Scientist: How does a small helical protein grip a surface that mixes greasy side chains with charged ones? Covering the first can pay, while burying the second without a partner is costly. The target is the GAF domain of the glycerol metabolism operon regulatory protein from Citrobacter freundii, and the binder has 67 residues.

Target sequence: ALLTIAQAALEDAWEFMDGRPCALLILDESACILSRCGDPQTVEQLAELGFRDGSYCAESIIGSCALSLATMPGQPTKTSGDQHFKQALHPWSFCSTPVFDNHGRLFGSISLCCLVEHECVSDLSLTLAIAREVGNSL

Starting binder: NEVEEMIERFKRNLDPDALAELLLKFLRMAREEREGLLSDEELRELKEAREVLKEGPKKFEEQRRRR

Predicted starting complex, target first:
Amino acid sequence: ALLTIAQAALEDAWEFMDGRPCALLILDESACILSRCGDPQTVEQLAELGFRDGSYCAESIIGSCALSLATMPGQPTKTSGDQHFKQALHPWSFCSTPVFDNHGRLFGSISLCCLVEHECVSDLSLTLAIAREVGNSL
Amino acid sequence: NEVEEMIERFKRNLDPDALAELLLKFLRMAREEREGLLSDEELRELKEAREVLKEGPKKFEEQRRRR
Repeated sequence: ALLTIAQAALEDAWEFMDGRPCALLILDESACILSRCGDPQTVEQLAELGFRDGSYCAESIIGSCALSLATMPGQPTKTSGDQHFKQALHPWSFCSTPVFDNHGRLFGSISLCCLVEHECVSDLSLTLAIAREVGNSL
Repeated sequence: NEVEEMIERFKRNLDPDALAELLLKFLRMAREEREGLLSDEELRELKEAREVLKEGPKKFEEQRRRR
């Protein structure tokens, strides 16, 4: 249910991000990547770093990063540049927002990923909107 | 109406929170459109929201460059 609902919402949101070199990710409550979409080059660059469907983004695996932090403690998080533990992630910006259902249960997160030079002040807010719509639809 | 108010708030402040609320409304309406639930007026509102959202991030980039 999470994946189907989130994919539809991401497709609608991607219309406004088309042309941006960024990627949108859907993660489950264990920070496992369920799906990825976005700029093909950006998606591939992330895949080369290990961010693929089925990959776990827990802090114990990738260190401090919005992808690992949004599901623990479960709040909207932005991390960028040297805030990341792994040096390979230093060129990257991540904005991630947890998805909660109407009963407050954590189902996963929605993340926007891009190189730091392409980040936008609205990015965290965009993930908030997407995550909220997904949660309302669960 | 609610969409017009959201658009005006965003234009007045160029506020990331206002953009997020507009996007949330748009996503809900886009889902409802696929289900055939929108009136003609709501379809016009959806079109207007779509146009504003296309330009939203660009306006933040323009604002950062102005000095």

Colleague: All structures and binding effects here are computed, and none is measured. Each mutant is compared with the template, the best design so far.

Scientist: Take F26L/R64E. Binder Phe26 rests on target Asp12 and Phe16, while Arg64 has no steady contact. Should the pair go into affinity maturation?

Colleague: It is optional, since predicted binding is about the same. Leu26 keeps target Phe16, which binder Leu27 and Leu46 now also reach, so the ring seems dispensable. The template stays.

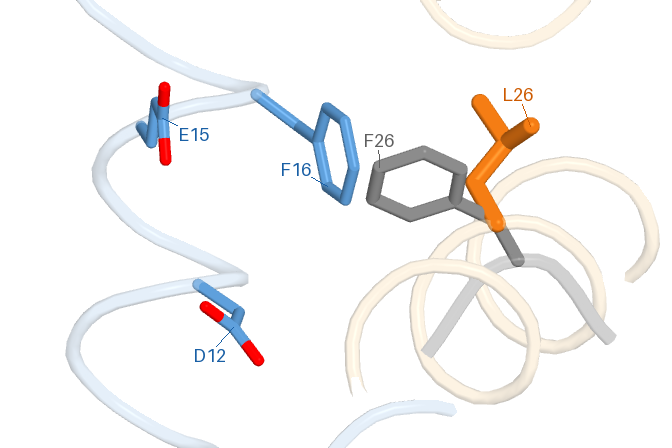
F26L near target Asp12, Glu15 and Phe16, with the old side chain gray, the new one orange and target residues blue. Only one of the repeated predictions is pictured each time, with dashes for its possible hydrogen bonds; the text goes by what most predictions agree on, which may be fewer bonds.

Scientist: Binder Leu27 touches target Asp12, Ala13, Ile130 and Glu133, Leu53 touches Phe16, and Glu61 has no steady partner. Does L27S/L53V/E61D bind better?

Colleague: No, it is predicted to bind far worse, with no reliable placement on the target. Shrinking two leucines probably removes hydrophobic packing.

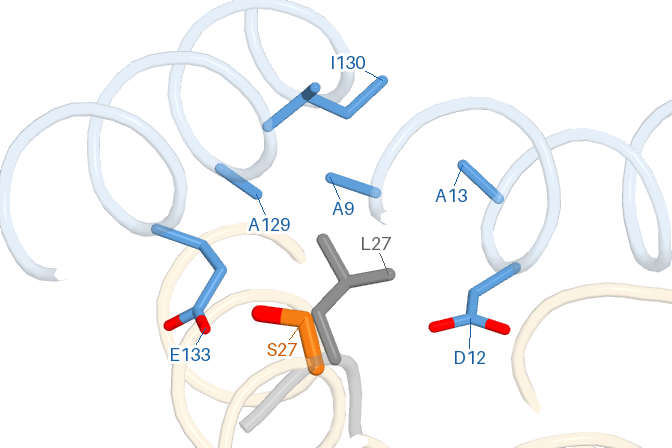
L27S laid onto the template's pose, near target Asp12, Ala13, Ile130 and Glu133.

Scientist: F26Q/R28F/P57I changes Phe26 again, plus Arg28, which grazes target Glu133 and Asn136, and Pro57, which grazes Cys120 and Ser122. Does it hold on as well?

Colleague: No, the modelled hold is much weaker and the pose uncertain. Polar glutamine may suit target Phe16 less than leucine does, but the other mutations could be responsible.

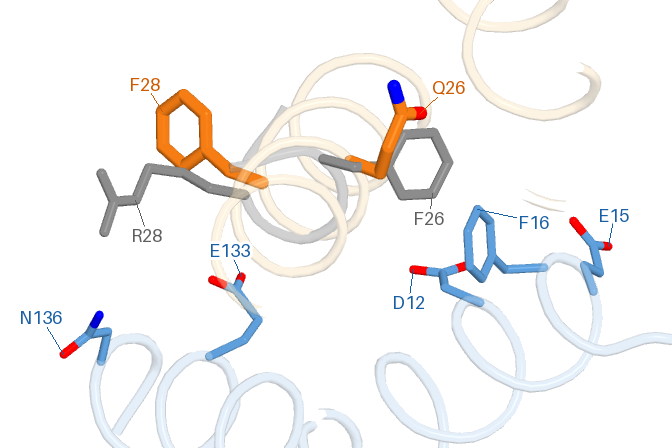
F26Q/R28F near target Asp12, Phe16, Glu133 and Asn136.

Scientist: Can L27Y/K54A out-bind the template? It replaces the leucine against target Ala13 and Ile130, and a lysine that only brushes Glu15.

Colleague: No, it is predicted to fall far short, and no dependable complex emerges. Tyrosine may be too bulky for the space Leu27 fills.

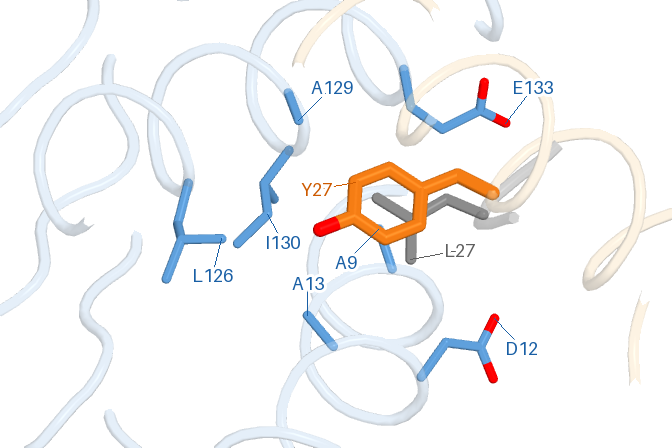
L27Y laid onto the template's pose, near target Ala13, Ile130 and Glu133.

Scientist: Characterise E21K/A30R. Binder Glu21 has no lasting contact, and Ala30 sits against target Asp12.

Colleague: Predicted binding improves, and this becomes the template. Arg30 forms salt bridges with target Asp12 and Glu15, while Lys21 stays unengaged. Pairing those acids is the likely gain, though neither mutation appears alone.

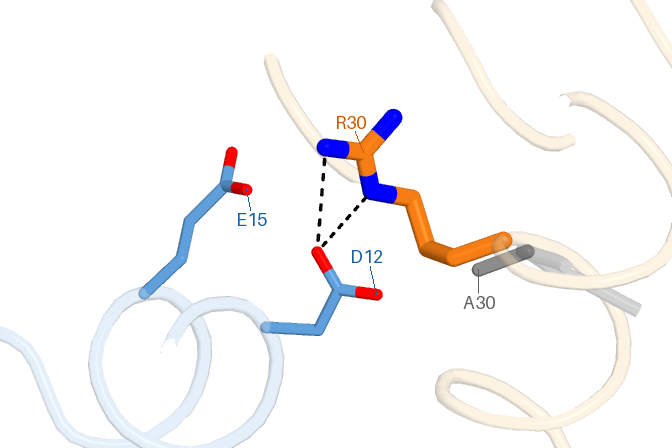
A30R beside target Asp12 and Glu15.

Scientist: Should L23M/R28Y/R50D go forward? Binder Leu23 lies among target Ala13, Phe16, Leu126, Ala129 and Ile130, Arg28 skims Glu133, and Arg50 pairs with Glu15.

Colleague: No, it seems to undermine predicted binding badly, leaving no trustworthy pose. Asp50 would put an acid near target Glu15, and methionine may fit the hydrophobic patch less well.

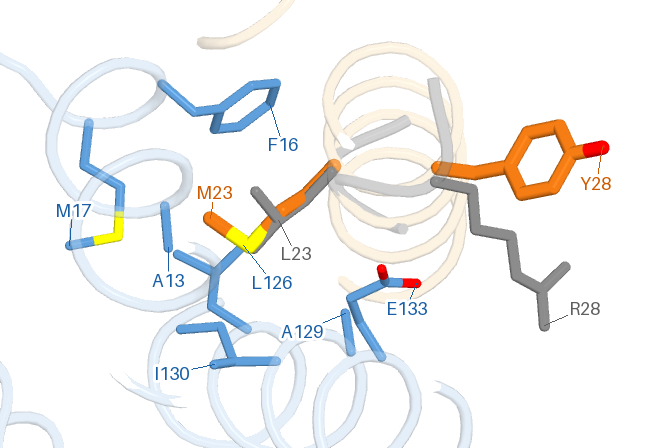
L23M/R28Y near target Phe16, Leu126, Ala129 and Glu133.

Scientist: Binder Ala20 rests on target Ser125, and Glu61 is still unpartnered. Does A20E/E61Y raise affinity?

Colleague: No, computed affinity drops sharply and the binder has no clear placement. The old contacts do not explain why.

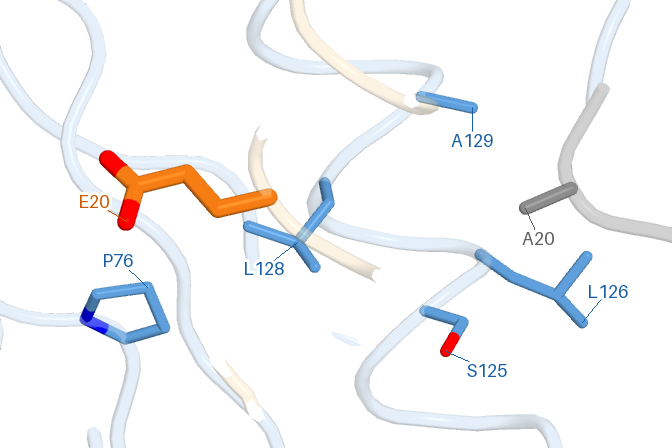
A20E laid onto the template's pose, near target Ser125, Leu128 and Ala129.

Scientist: In the template, Leu19 touches target Phe16 and Leu126, Arg28 is marginal, and Pro57 has no steady contact. Does L19F/R28S/P57Y hold on as well?

Colleague: Yes, and even better in the predictions, so it becomes the template. The pose shifts, with Phe19 on target Ser122 and Leu126 and Ser28 still marginal. Tyr57 packs against target Phe16 and Met17 and hydrogen-bonds to Arg20, while binder Pro16 gains a backbone hydrogen bond to Ser125. The two rings plausibly extend the interface, but the credit cannot be divided.

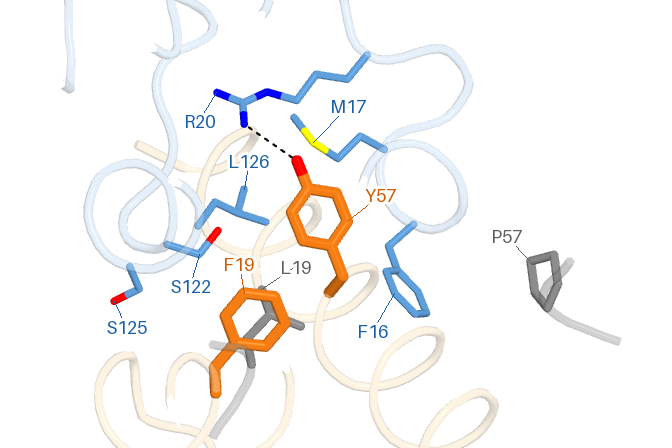
L19F/P57Y near target Phe16, Met17, Arg20, Ser122 and Leu126.

Scientist: Can D17V/F60I beat that? Binder Asp17 grazes target Ser125, and Phe60 covers Val121 and Ser122.

Colleague: No, predicted binding falls far short, without a convincing pose. Isoleucine may lack the ring's reach, or losing Asp17 may unsettle the start of the binder's second helix.

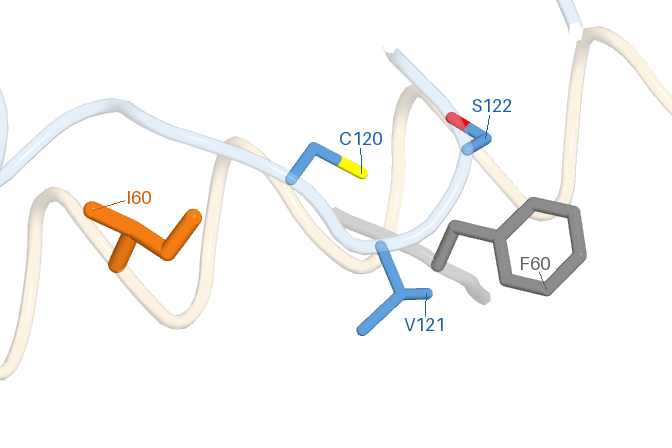
F60I laid onto the template's pose, near target Cys120, Val121 and Ser122.

Scientist: How would you describe L23W/R50T? Leu23 now contacts target Phe16, Leu126 and Ala129, and Arg50 still pairs with Glu15.

Colleague: Predicted binding is severely impaired, and the arrangement is unresolved. Tryptophan probably crowds the patch, and threonine cannot make the salt bridge.

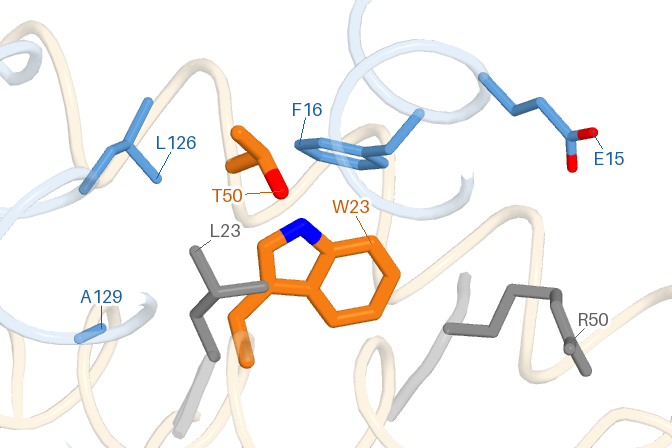
L23W/R50T near target Glu15, Phe16, Leu126 and Ala129.

Scientist: Is S28R/Y57H worth carrying forward? Ser28 hardly reaches target Glu133, while Tyr57 engages Phe16, Met17 and Arg20.

Colleague: No, modelled binding is far weaker. His57 keeps target Met17 and hydrogen-bonds to the Phe16 backbone, but loses the Phe16 packing and the Arg20 bond. Arg28 remains peripheral, so histidine is the likelier cause.

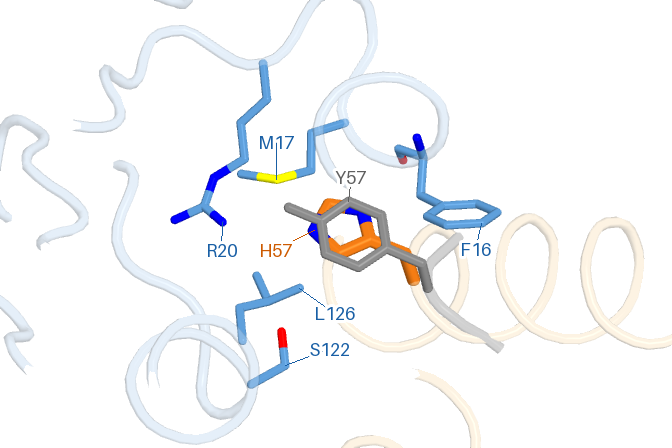
Y57H near target Phe16, Met17 and Arg20.

Scientist: Does A20M/K54E/Y57F bind better? Besides Ala20 on target Ser125 and that same tyrosine, it changes Lys54, which now touches Phe16 and pairs with Glu15.

Colleague: No, it is expected to bind much worse. Met20 adds target Ala129 and Phe57 adds Leu126, but Phe57 has no hydroxyl for Arg20, and Glu54 loses the Glu15 salt bridge. Extra packing apparently fails to repay the polar losses.

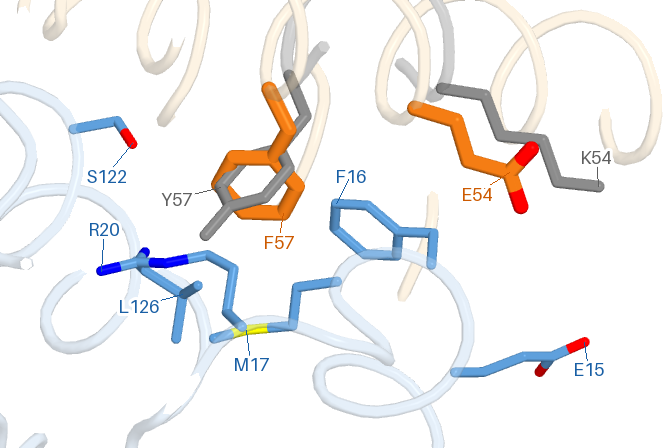
Y57F/K54E near target Glu15, Phe16, Met17 and Arg20.

Scientist: Does F19M/L24P/K54R keep its grip? Phe19 lies on target Ser122 and Leu126, Leu24 on Ala129, Arg132 and Glu133, and Lys54 on Glu15 and Phe16.

Colleague: No, the predicted grip is far weaker. Met19 moves to target Phe16, Arg54 pairs with Asp18 instead, and Pro24 keeps only Ala129. Proline probably also distorts the binder's second helix.

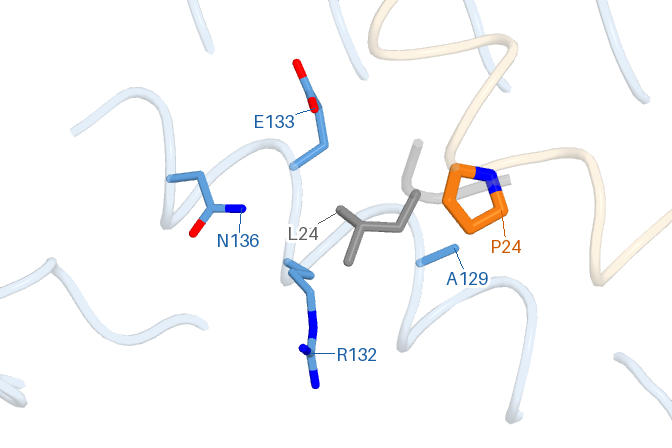
L24P near target Ala129, Arg132 and Glu133.

Scientist: Can L24N/R31I/F60R outdo the template? Along with Leu24 and Phe60, the ring on target Val121, it replaces Arg31, which pairs with Glu133 and hydrogen-bonds to Ser137.

Colleague: No, it trails badly in the predictions. Asn24 hydrogen-bonds to the target's Ala129 backbone, Ile31 merely packs against Glu133, and Arg60 scarcely reaches Val121 and Ser122. Losing Arg31's bonds and the ring's packing could each contribute.

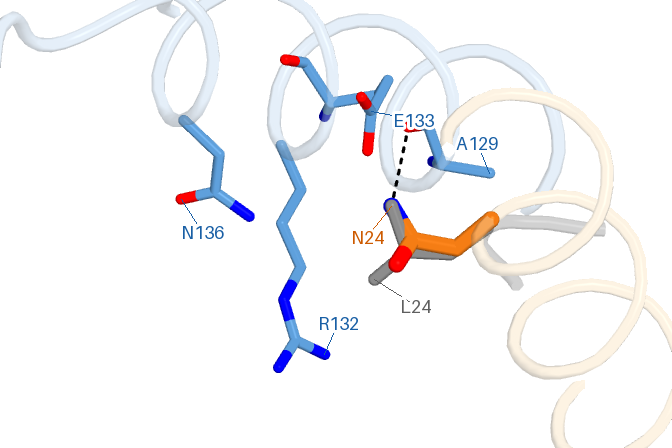
L24N near target Ala129, Arg132 and Glu133.

Scientist: Characterise L23N/R34E. Leu23 sits in the hydrophobic patch around target Leu126, and Arg34 forms a salt bridge with Asp12.

Colleague: Computed binding is greatly impaired, with no credible pose. Asparagine would bury a polar group, and glutamate would likely repel target Asp12.

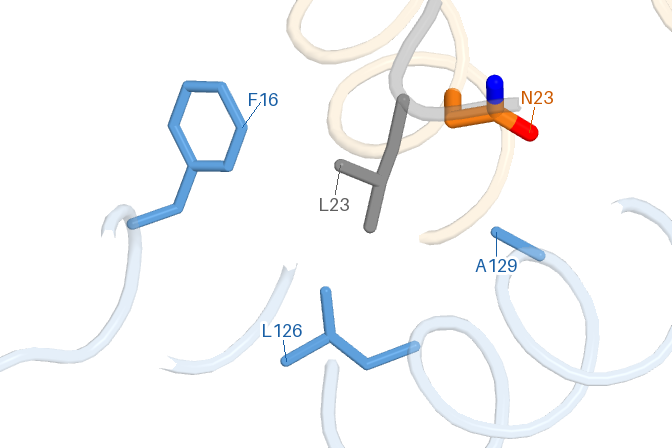
L23N near target Phe16, Leu126 and Ala129.

Scientist: Should L23F/L27N advance? These leucines lie against target Phe16 and Leu126, and against Ala13 and Ile130, respectively.

Colleague: No, predicted binding suffers heavily. Phe23 adds target Ala13, but binder Phe19 loses Leu126. Asn27 hydrogen-bonds to target Asp12 while giving up Ala13 and Ile130, probably a poor exchange for hydrophobic packing.

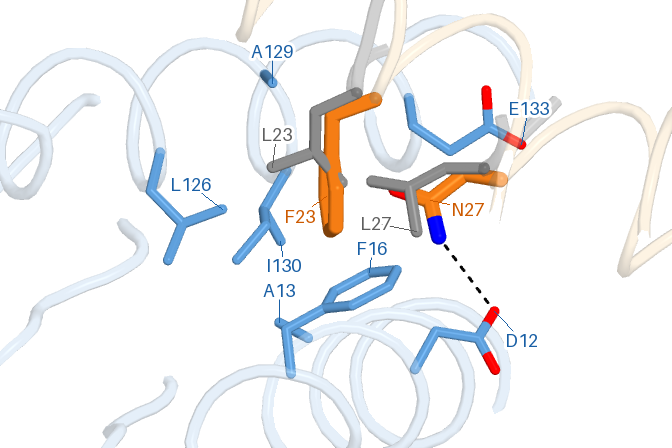
L27N/L23F near target Asp12, Ala13, Phe16, Leu126 and Ile130.

Scientist: Does L24D/L53W strengthen binding? Leu24 spans target Ala129, Arg132 and Glu133, and Leu53 rests on Phe16.

Colleague: No, predicted binding is much weaker. Asp24 only grazes target Ala129 and Arg132. Trp53 adds Met17, but the binder's hydrogen bonds to Ser125 and Ser137 disappear. Aspartate may be too short, or tryptophan may disturb the fit.

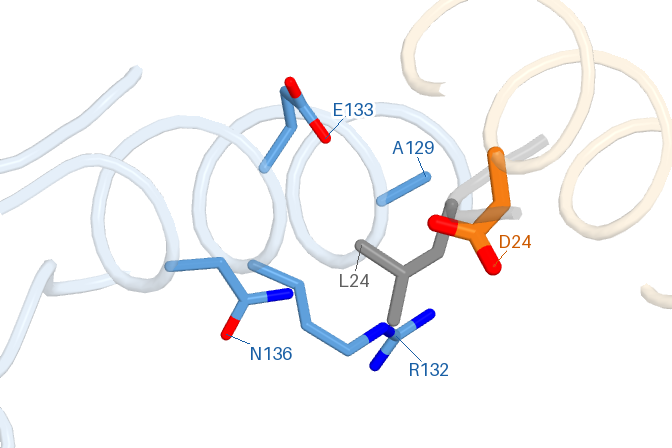
L24D near target Ala129, Arg132 and Glu133.

Scientist: Does A20E/R64S hold on as well as the template? Ala20 touches target Ser125. Binder Arg64 now hydrogen-bonds to the target's Glu117 backbone and packs along His118 to Cys120, close to the like charge of Arg20.

Colleague: Yes, and predicted binding improves, making this the template. Glu20 reaches target Ser125, Leu128 and Ala129, while Ser64 largely withdraws. Added packing and relieved repulsion may both help, even though binder Glu61 loses its salt bridge to Arg20. A20E fares badly with E61Y on an earlier template, so context seems to matter.

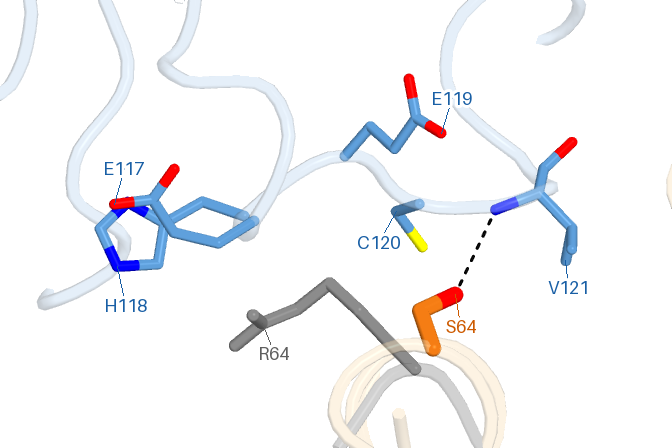
R64S near target Glu117, His118, Glu119 and Cys120.

Scientist: Can L24E/E61Y out-bind it? Leu24 still spans target Ala129, Arg132 and Glu133, and Glu61 just brushes Arg20 and Cys120.

Colleague: No, the prediction is a tie, so the template stays. Glu24 keeps target Ala129 and Arg132, perhaps because it is longer than aspartate. Tyr61 packs on target Arg20, His118 and Cys120 and hydrogen-bonds to His118, and binder Glu20 pairs with Arg132. Lost packing on target Ala13, Ala129 and Glu133 may offset these gains.

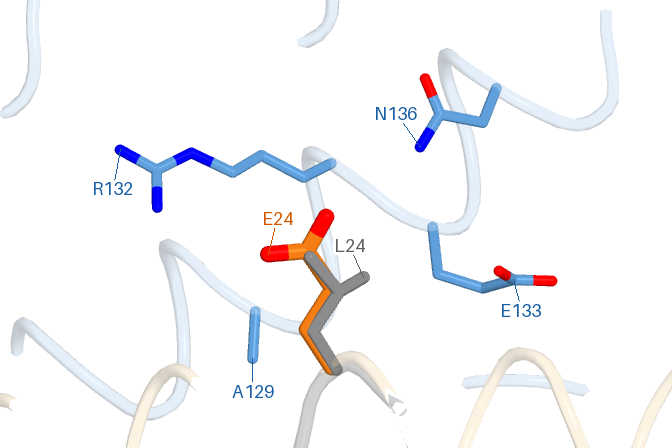
L24E near target Ala129, Arg132 and Glu133.

Scientist: Which design is best overall?

Colleague: The one combining E21K/A30R, L19F/R28S/P57Y and A20E/R64S. It is predicted to bind far better than the start, with a confidently modelled interface.

Final binder: NEVEEMIERFKRNLDPDAFEKLLLKFLSMRREEREGLLSDEELRELKEAREVLKEGYKKFEEQSRRR

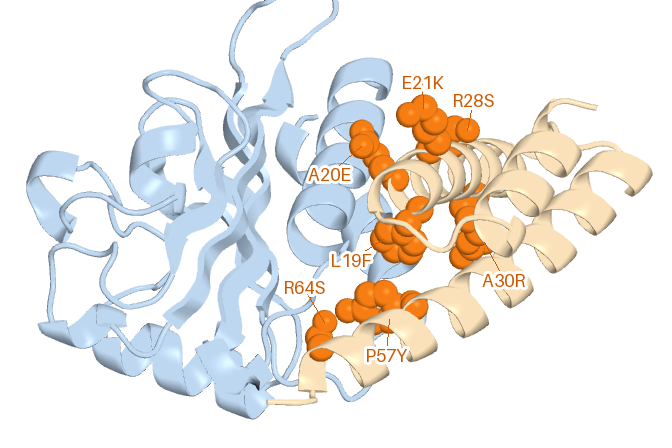
The final complex, with the target pale blue, the binder pale orange and side chains that differ from the start as orange spheres.

Scientist: So what does this target want from a binder?

Colleague: The predictions favor a hydrophobic centre ringed by matching charges. Binder Leu23 and Leu27 cover target Ala13, Phe16, Leu126, Ala129 and Ile130, and every mutant replacing either fares far worse, though always alongside other mutations. Binder Phe19, Leu53 and Phe60 extend the packing, and position 57 seems to need tyrosine's ring and hydroxyl together.

Around that centre, the predictions favor binder Arg30 and Arg34 facing target Asp12, Arg50 facing Glu15, and Arg31 facing Glu133. Glu20 with a small Ser64 suits the final pose. Position 26 tolerates leucine, and position 24 tolerates glutamate, at least alongside Tyr61. The predictions argue against polar or oversized replacements for the central leucines, proline within the second helix, and acids facing target Asp12 or Glu15.